The starting design was a nanobody that sat against a largely helical face of its target, a DUF4286 domain-containing protein from Bacteroidota. Residues are numbered sequentially along each chain, not by an antibody scheme.

Target sequence: MIIYNVTTKITNNIHDRWLQWIKEEHIPEVMDTGLFHDFRMCRLLEQDDKEGPTYVIQYYTDTLENYHTYLQEHAPELRQKSYEQFGNQFVAFRTVMQVV

Starting nanobody: QVQLVESGGALVQPGGSLRLSCAASGFAVSDASMRWYRQAPGKEREWVAGITRTYGYKSYEDSVKGRFTISRDDARNTVYLQMNSLKPEDTAVYYCAKRDLYSPSRDGDYWGQGTQVTVSS

Folding the sequences together gives this model.
Amino acid sequence: MIIYNVTTKITNNIHDRWLQWIKEEHIPEVMDTGLFHDFRMCRLLEQDDKEGPTYVIQYYTDTLENYHTYLQEHAPELRQKSYEQFGNQFVAFRTVMQVV
Amino acid sequence: QVQLVESGGALVQPGGSLRLSCAASGFAVSDASMRWYRQAPGKEREWVAGITRTYGYKSYEDSVKGRFTISRDDARNTVYLQMNSLKPEDTAVYYCAKRDLYSPSRDGDYWGQGTQVTVSS
Repeated sequence: MIIYNVTTKITNNIHDRWLQWIKEEHIPEVMDTGLFHDFRMCRLLEQDDKEGPTYVIQYYTDTLENYHTYLQEHAPELRQKSYEQFGNQFVAFRTVMQVV
Repeated sequence: QVQLVESGGALVQPGGSLRLSCAASGFAVSDASMRWYRQAPGKEREWVAGITRTYGYKSYEDSVKGRFTISRDDARNTVYLQMNSLKPEDTAVYYCAKRDLYSPSRDGDYWGQGTQVTVSS
């Protein structure tokens, strides 16, 4: 099993808008690629949240090929949509992991 | 010409059920991301549920999960919202909306006129 892990630091001023957008629009769009069969969203605890919280979204898929297809065929458009909504008001860090 | 017509709103008692319908014309509902929103008096419009175009992924606002179900009937070109276990806080005008999430041109969302749901004893 492969996990596409997205860690995102959100500033306080966009937090409510970003939470609504991520649940209403972005996560559904990622799932609608058909390349991931589930996801989980968590807030990181025990962080310095003075300027805003950090969230982790994990998307689950069976193969690294599905992740590469997502990265090549969908990620550029979806990342551009995020930028059009929020600009540089959040920072995302992305990793891909294999369940051992 | 895109049109969305909501229906099925009514006065119901707490714990009751309703099914809202959104009849679409001018496009196929299977070609769009379709959504339900609601607006209570004096409040901002809030997202309730969505169904995506390609694989029909269904998503819900936390307060309605397990109680509301979005669906679509491609043959009737209609989107539904089944609302169970209704609560007074569900009282609102419910709107159907069309989003085009894949077009480089964002020609804007289309909205219906809304249908009133009132949950009161």

The binder's CDR2 lay over target Pro28 and Met31 to Gly34, while CDR3 reached target Lys81. Binder Arg35 and Arg99 formed salt bridges in the target's Glu24–Glu25 patch, and framework residues Tyr37, Trp47 and Asp62 met target Lys23 or Glu24. Each variant was built from, and compared with, the best design so far, termed the incumbent. Binding was never measured; all structures and outcomes were computational predictions.

The first edit, p.Thr54Lys, replaced a CDR2 threonine that hydrogen-bonded to target Asp32 through both backbone and side chain. The predicted outcome was essentially unchanged affinity, and the starting design was retained. Lysine kept only the backbone bond, suggesting that the hydroxyl was dispensable.

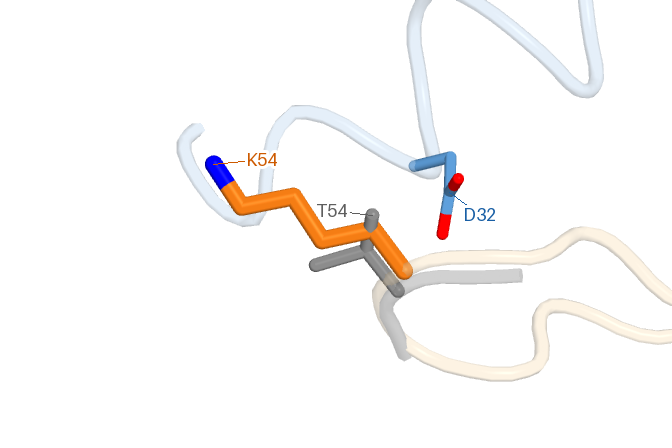
The p.Thr54Lys edit beside target Asp32, with the old side chain gray, the new one orange and target residues blue. Dashes in these pictures mark polar contacts in a single prediction; the description keeps to bonds found in a majority of the models.

Next, p.Arg35Lys altered the CDR1 arginine bridging target Glu24 and Glu25, and p.Thr54Met altered the contact with target Asp32. Together they likely made a far looser binder. No reliable pose emerged. Lysine may have spanned two carboxylates less well than arginine's broad guanidinium group, although neither edit was tested alone.

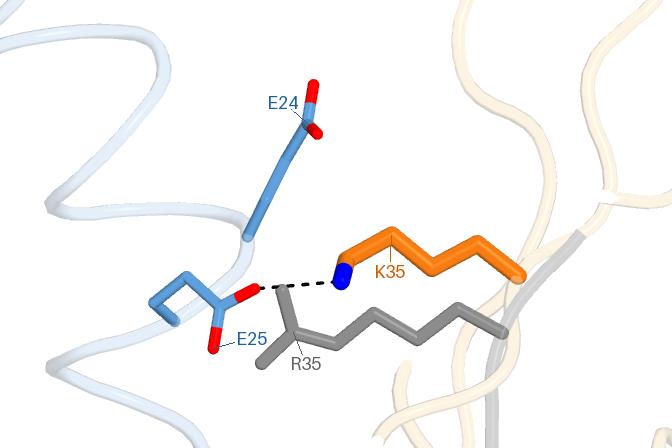
The p.Arg35Lys edit with target Glu24 and Glu25.

In CDR3, p.Leu101Asn replaced a leucine lying against target Glu25 and Glu29, and p.Tyr102Arg a tyrosine hydrogen-bonded to target Asp32. The variant improved predicted binding and became the incumbent. Binder Asn101 preserved a backbone bond to target Lys81, which Arg102 merely grazed. Binder Pro104 gained contact with target Glu84, while binder Asp62 lost its salt bridge. Less hydrophobic, more positive chemistry plausibly suited this acidic surface.

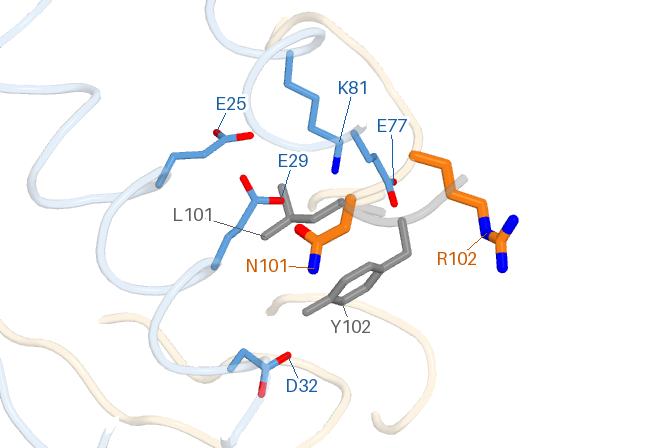
The p.Leu101Asn and p.Tyr102Arg edits with target Glu25, Glu29, Asp32 and Lys81.

The edit p.Thr52Arg replaced a CDR2 threonine that rested on target Pro28 and hydrogen-bonded to Asp32; p.Ser105Tyr replaced a CDR3 serine skimming target Gln85. Predicted binding fell sharply, and the binder could not be placed with confidence. Arginine may have been too large for the threonine's site, though the tyrosine could also have contributed.

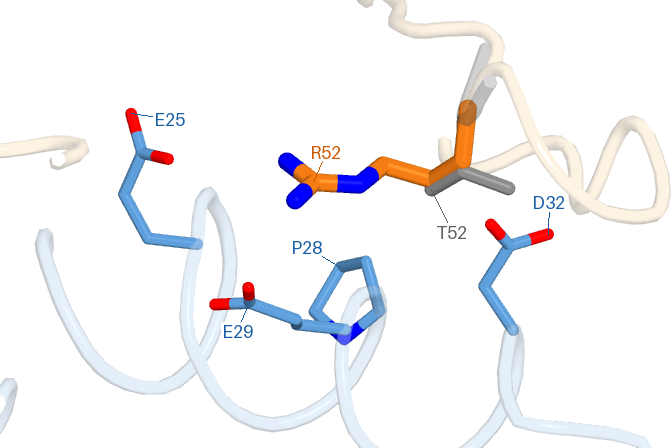
The p.Thr52Arg edit with target Glu25, Pro28, Glu29 and Asp32.

Another variant combined p.Thr54Asn, at the contact with target Asp32, and p.Pro104Asn, where proline met target Glu84 and Gln85. The predicted outcome was a gain of affinity, and both edits were carried forward. Binder Asn54 kept the hydrogen bonds to Asp32 and added packing, while binder Asn104 lay against target Lys81 and bonded to its backbone. The salt bridge from binder Asp62 to target Lys23 also returned. Either amide could have improved the polar fit.

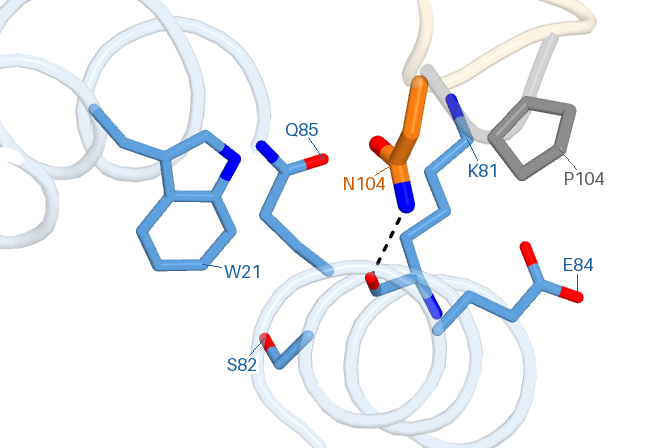
The p.Pro104Asn edit with target Trp21, Lys81, Glu84 and Gln85.

The CDR2 edits p.Gly56Phe and p.Ser59Ala changed residues in marginal contact with target Asp32 and Pro28, respectively. They likely loosened binding greatly, and no dependable pose was obtained. Such light contacts did not explain the loss; perhaps the loop needed glycine's conformational freedom.

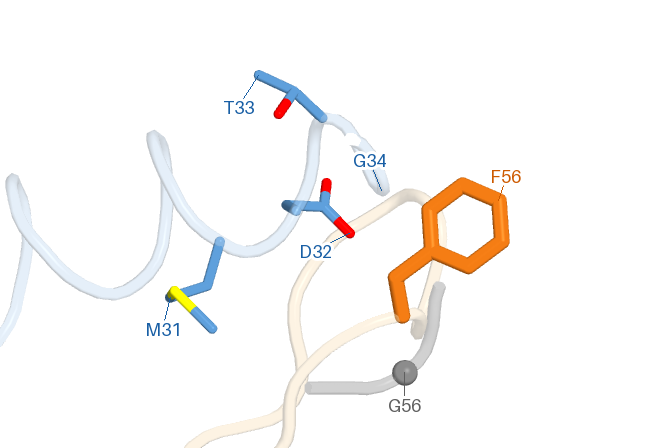
The p.Gly56Phe edit with target Met31 to Gly34.

The reversion p.Asn54Thr, beside target Asp32, accompanied p.Tyr57Leu, which removed a CDR2 ring resting on target Pro28 and Met31. This variant greatly reduced predicted binding. The binder adopted a different pose, with Thr54 at target Glu25 and Glu29, and Leu57 at target Glu77 and Leu78. Because threonine had supported the original pose, losing the ring was the likelier cause.

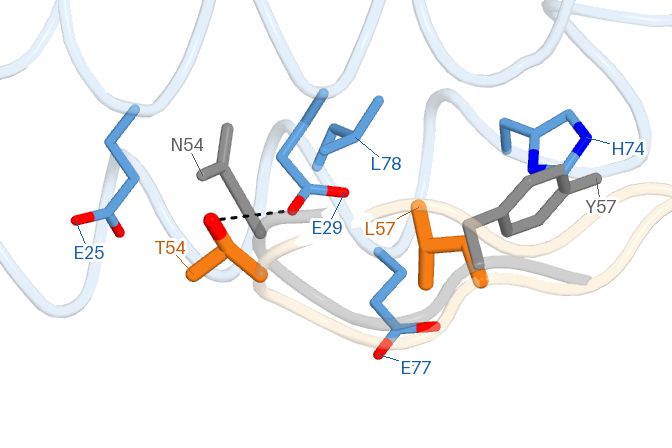
The p.Tyr57Leu and p.Asn54Thr edits, with the binders superimposed, near target Glu25, Glu29, Glu77 and Leu78.

Next, p.Arg53Gly removed a CDR2 arginine that only brushed target Asp32, and p.Asn104Ser shortened the residue bonded to target Lys81. Predicted binding went down. Binder Gly53 remained peripheral, while Ser104 lost Lys81 and made a backbone bond to target Gln85. Either that loss or a more flexible CDR2 could have been responsible.

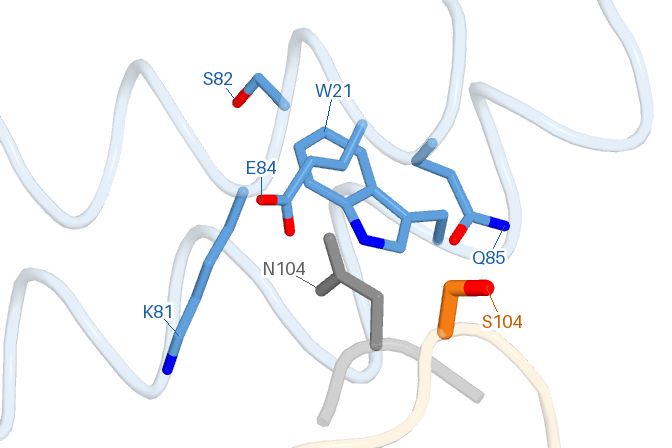
The p.Asn104Ser edit with target Trp21, Lys81, Glu84 and Gln85.

The edit p.Arg53Gly was then made alone, at the same glancing contact with target Asp32. The predicted outcome was a loss of affinity. The contacts were unchanged and offered no explanation, but glycine may have left the loop less well organized.

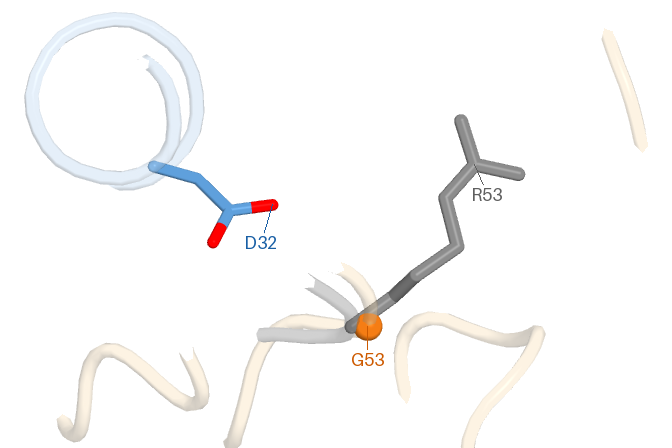
The p.Arg53Gly edit with target Asp32.

With p.Tyr55Asn, a CDR2 ring covering target Asp32, Thr33 and Gly34 was replaced, while p.Asn104Trp changed the partner of target Lys81. The pair likely made a looser binder. Binder Asn55 hydrogen-bonded to Asp32 but lost the ring's packing, and Trp104 exchanged Lys81 for target Trp21 and Gln85. The new contacts apparently did not compensate for the old.

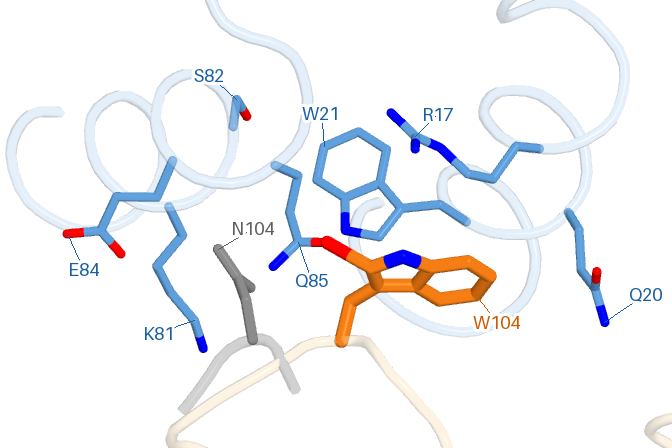
The p.Asn104Trp edit with target Trp21, Lys81, Glu84 and Gln85.

The edit p.Tyr57Lys replaced the ring on target Pro28 and Met31, and p.Arg99Tyr the CDR3 arginine paired with target Glu25. The variant severely reduced predicted binding and yielded no trustworthy pose. Placing charge on a nonpolar patch and removing a salt bridge were both plausible costs.

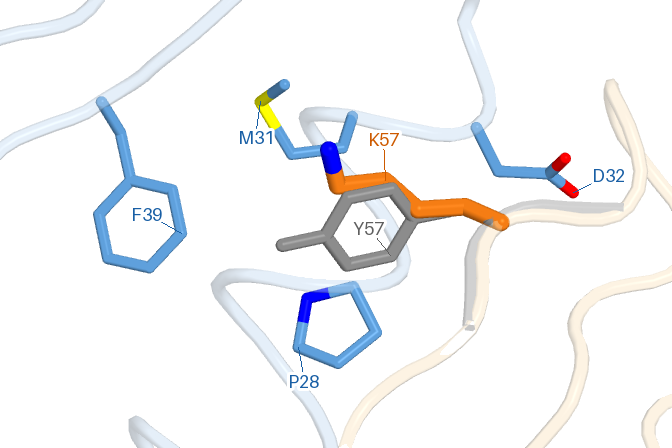
The p.Tyr57Lys edit, overlaid on the incumbent's pose, with target Pro28, Met31, Asp32 and Phe39.

The single edit p.Tyr57Phe removed only the hydroxyl from the ring on target Pro28 and Met31. Predicted binding went up, and this variant became the incumbent. Phenylalanine kept both contacts and added target Phe39, suggesting that a wholly nonpolar ring fitted this hydrophobic patch better.

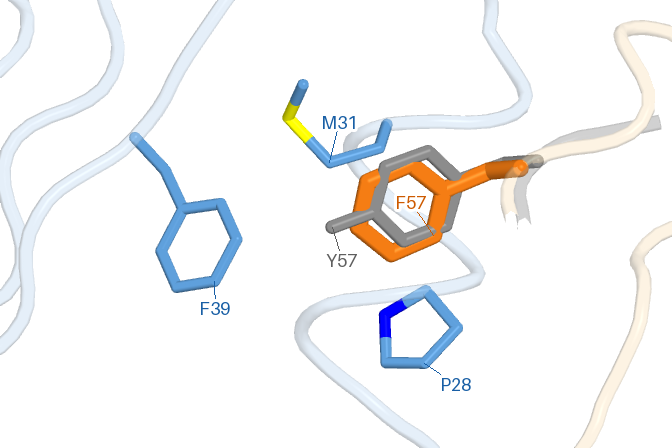
The p.Tyr57Phe edit with target Pro28, Met31 and Phe39.

Then p.Phe57Ser put a small polar residue where the ring met target Pro28, Met31 and Phe39. The predicted outcome was a large loss of affinity, with the binder's placement uncertain. As the only change, it implicated the ring's packing as an anchor of the interface.

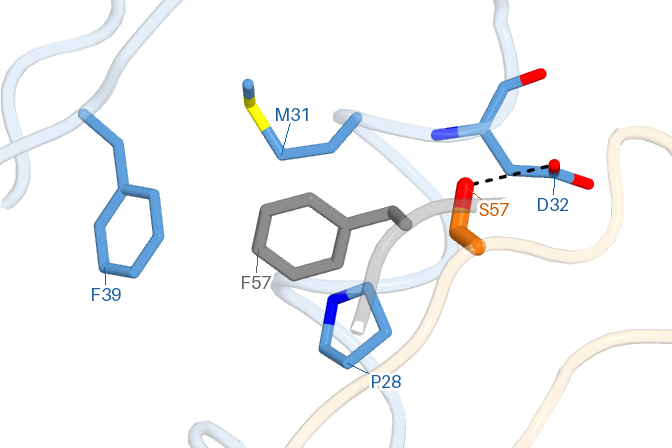
The p.Phe57Ser edit with target Pro28, Met31, Asp32 and Phe39.

At the same patch, p.Phe57Ile was paired with p.Asn54Gly, which removed a side chain bonded to target Asp32. The result was likely a much looser binder, for which no convincing pose appeared. Branched isoleucine may have substituted poorly for a flat ring, or glycine may have slackened the loop.

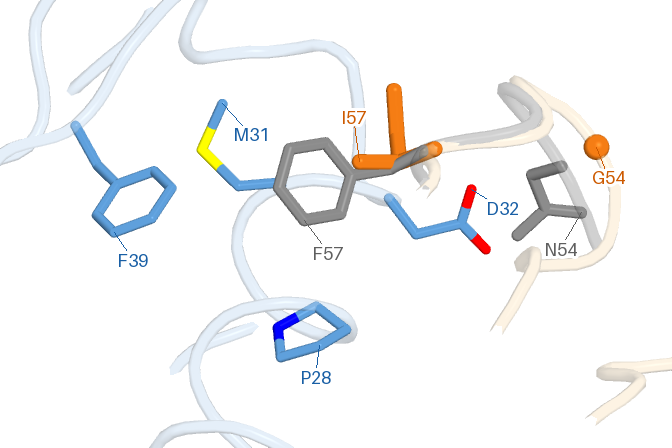
The p.Phe57Ile and p.Asn54Gly edits, overlaid on the incumbent's pose, with target Pro28, Met31, Asp32 and Phe39.

The edit p.Arg53Gln changed a residue that now made a backbone hydrogen bond to target Asp32. It did essentially nothing to predicted binding and was not kept. Glutamine made only faint contact with Asp32. Its tolerance, unlike that of glycine, suggested that having a side chain mattered more here than charge.

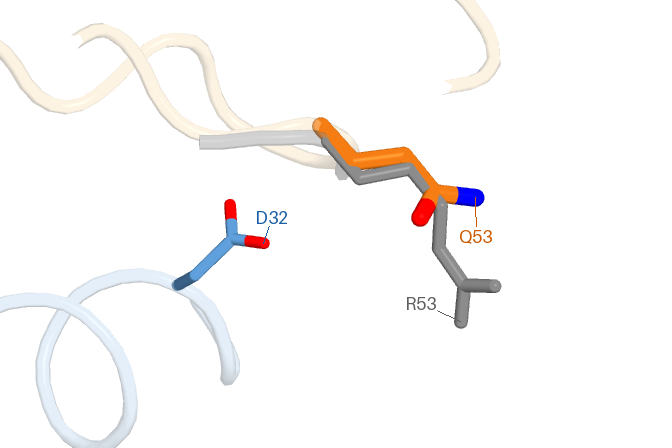
The p.Arg53Gln edit with target Asp32.

Two reversions followed: p.Phe57Tyr, on target Pro28, Met31 and Phe39, and p.Arg102Tyr, at a position without persistent target contact. Predicted binding declined. Binder Tyr57 lost Phe39 and Tyr102 gained no stable partner, consistent with the earlier preference for phenylalanine.

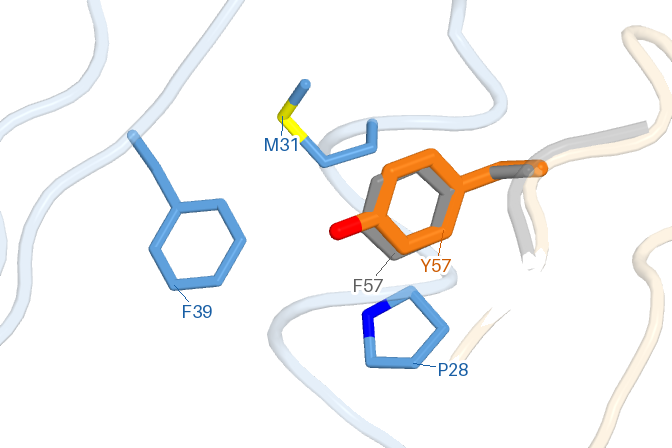
The p.Phe57Tyr edit with target Pro28, Met31 and Phe39.

Next, p.Thr52Leu replaced the threonine against target Pro28 and Asp32, and p.Arg102Trp the largely unengaged CDR3 arginine. The predicted outcome was a steep loss of affinity, without a well-defined pose. Leucine, like arginine earlier, may have crowded binder position 52, but neither substitution was isolated.

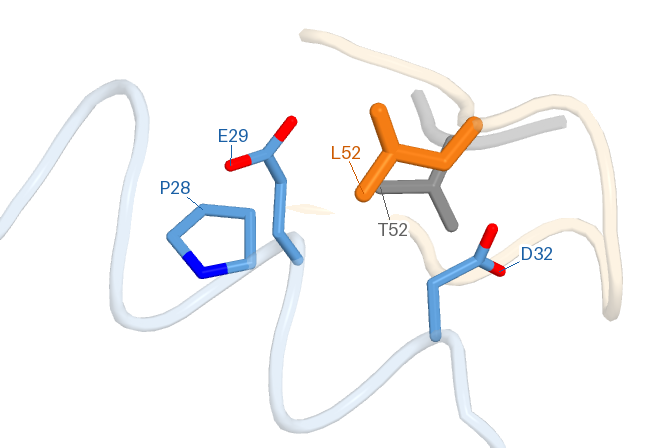
The p.Thr52Leu edit with target Pro28, Glu29 and Asp32.

The edits p.Asn54Lys and p.Tyr55Asn changed neighbors that together covered target Asp32 to Gly34. They likely made the binder far looser. Backbone bonds to Asp32 survived, but the side-chain bond from binder position 54 and the ring's packing disappeared. Binder Trp47 and Asn104 also lost packing against target Lys23 and Lys81, respectively, suggesting that the disturbance spread beyond CDR2.

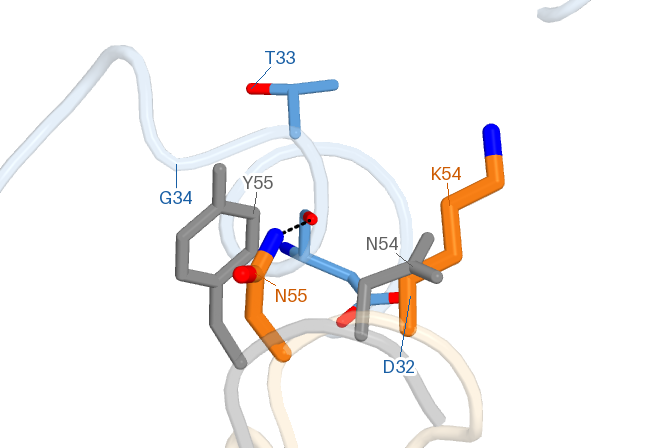
The p.Tyr55Asn and p.Asn54Lys edits with target Asp32, Thr33 and Gly34.

The edit p.Tyr55His altered the ring over target Asp32 to Gly34, and p.Phe57Leu the ring on target Pro28, Met31 and Phe39. The variant strongly reduced predicted binding, and its pose was unresolved. Smaller side chains presumably covered these surfaces less well, though their effects could not be separated.

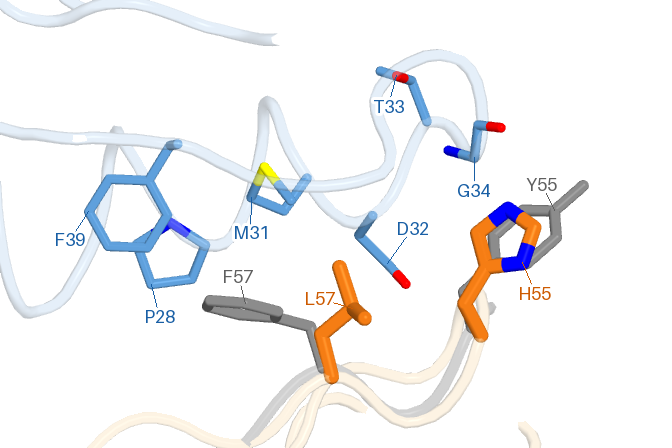
The p.Phe57Leu and p.Tyr55His edits, overlaid on the incumbent's pose, with target Pro28, Met31 to Gly34 and Phe39.

The best design overall carried p.Thr54Asn, p.Tyr57Phe, p.Leu101Asn, p.Tyr102Arg and p.Pro104Asn. It was predicted to bind far better than the start, although its interface was modelled with only moderate confidence.

Final nanobody: QVQLVESGGALVQPGGSLRLSCAASGFAVSDASMRWYRQAPGKEREWVAGITRNYGFKSYEDSVKGRFTISRDDARNTVYLQMNSLKPEDTAVYYCAKRDNRSNSRDGDYWGQGTQVTVSS

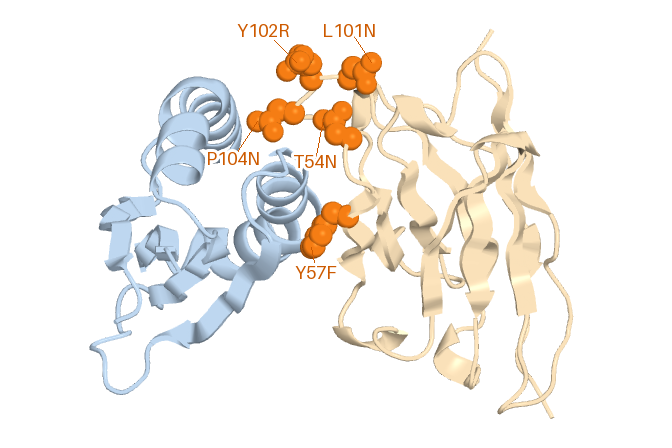
The final complex, with the target pale blue, the binder pale orange and side chains differing from the start as orange spheres.

The predictions favored a binder anchored through CDR2, most clearly by an aromatic ring at position 57, preferably phenylalanine, on target Pro28, Met31 and Phe39. Around target Asp32, they favored the binder's small polar Thr52, hydrogen-bonding Asn54 and aromatic Tyr55. Binder Arg35, Arg99 and Arg106 supplied positive charge to target Glu24 and Glu25, with framework Tyr37, Trp47 and Asp62 holding the same helix, while binder Asn104 offered an amide to the backbone of target Lys81. The clearest things to avoid were serine at binder position 57 and glycine at 53. On the weaker evidence of paired edits, the predictions also disfavored aliphatic or charged residues at 57, bulk at 52 or 56, smaller residues at 55, and replacing the arginines at 35 or 99.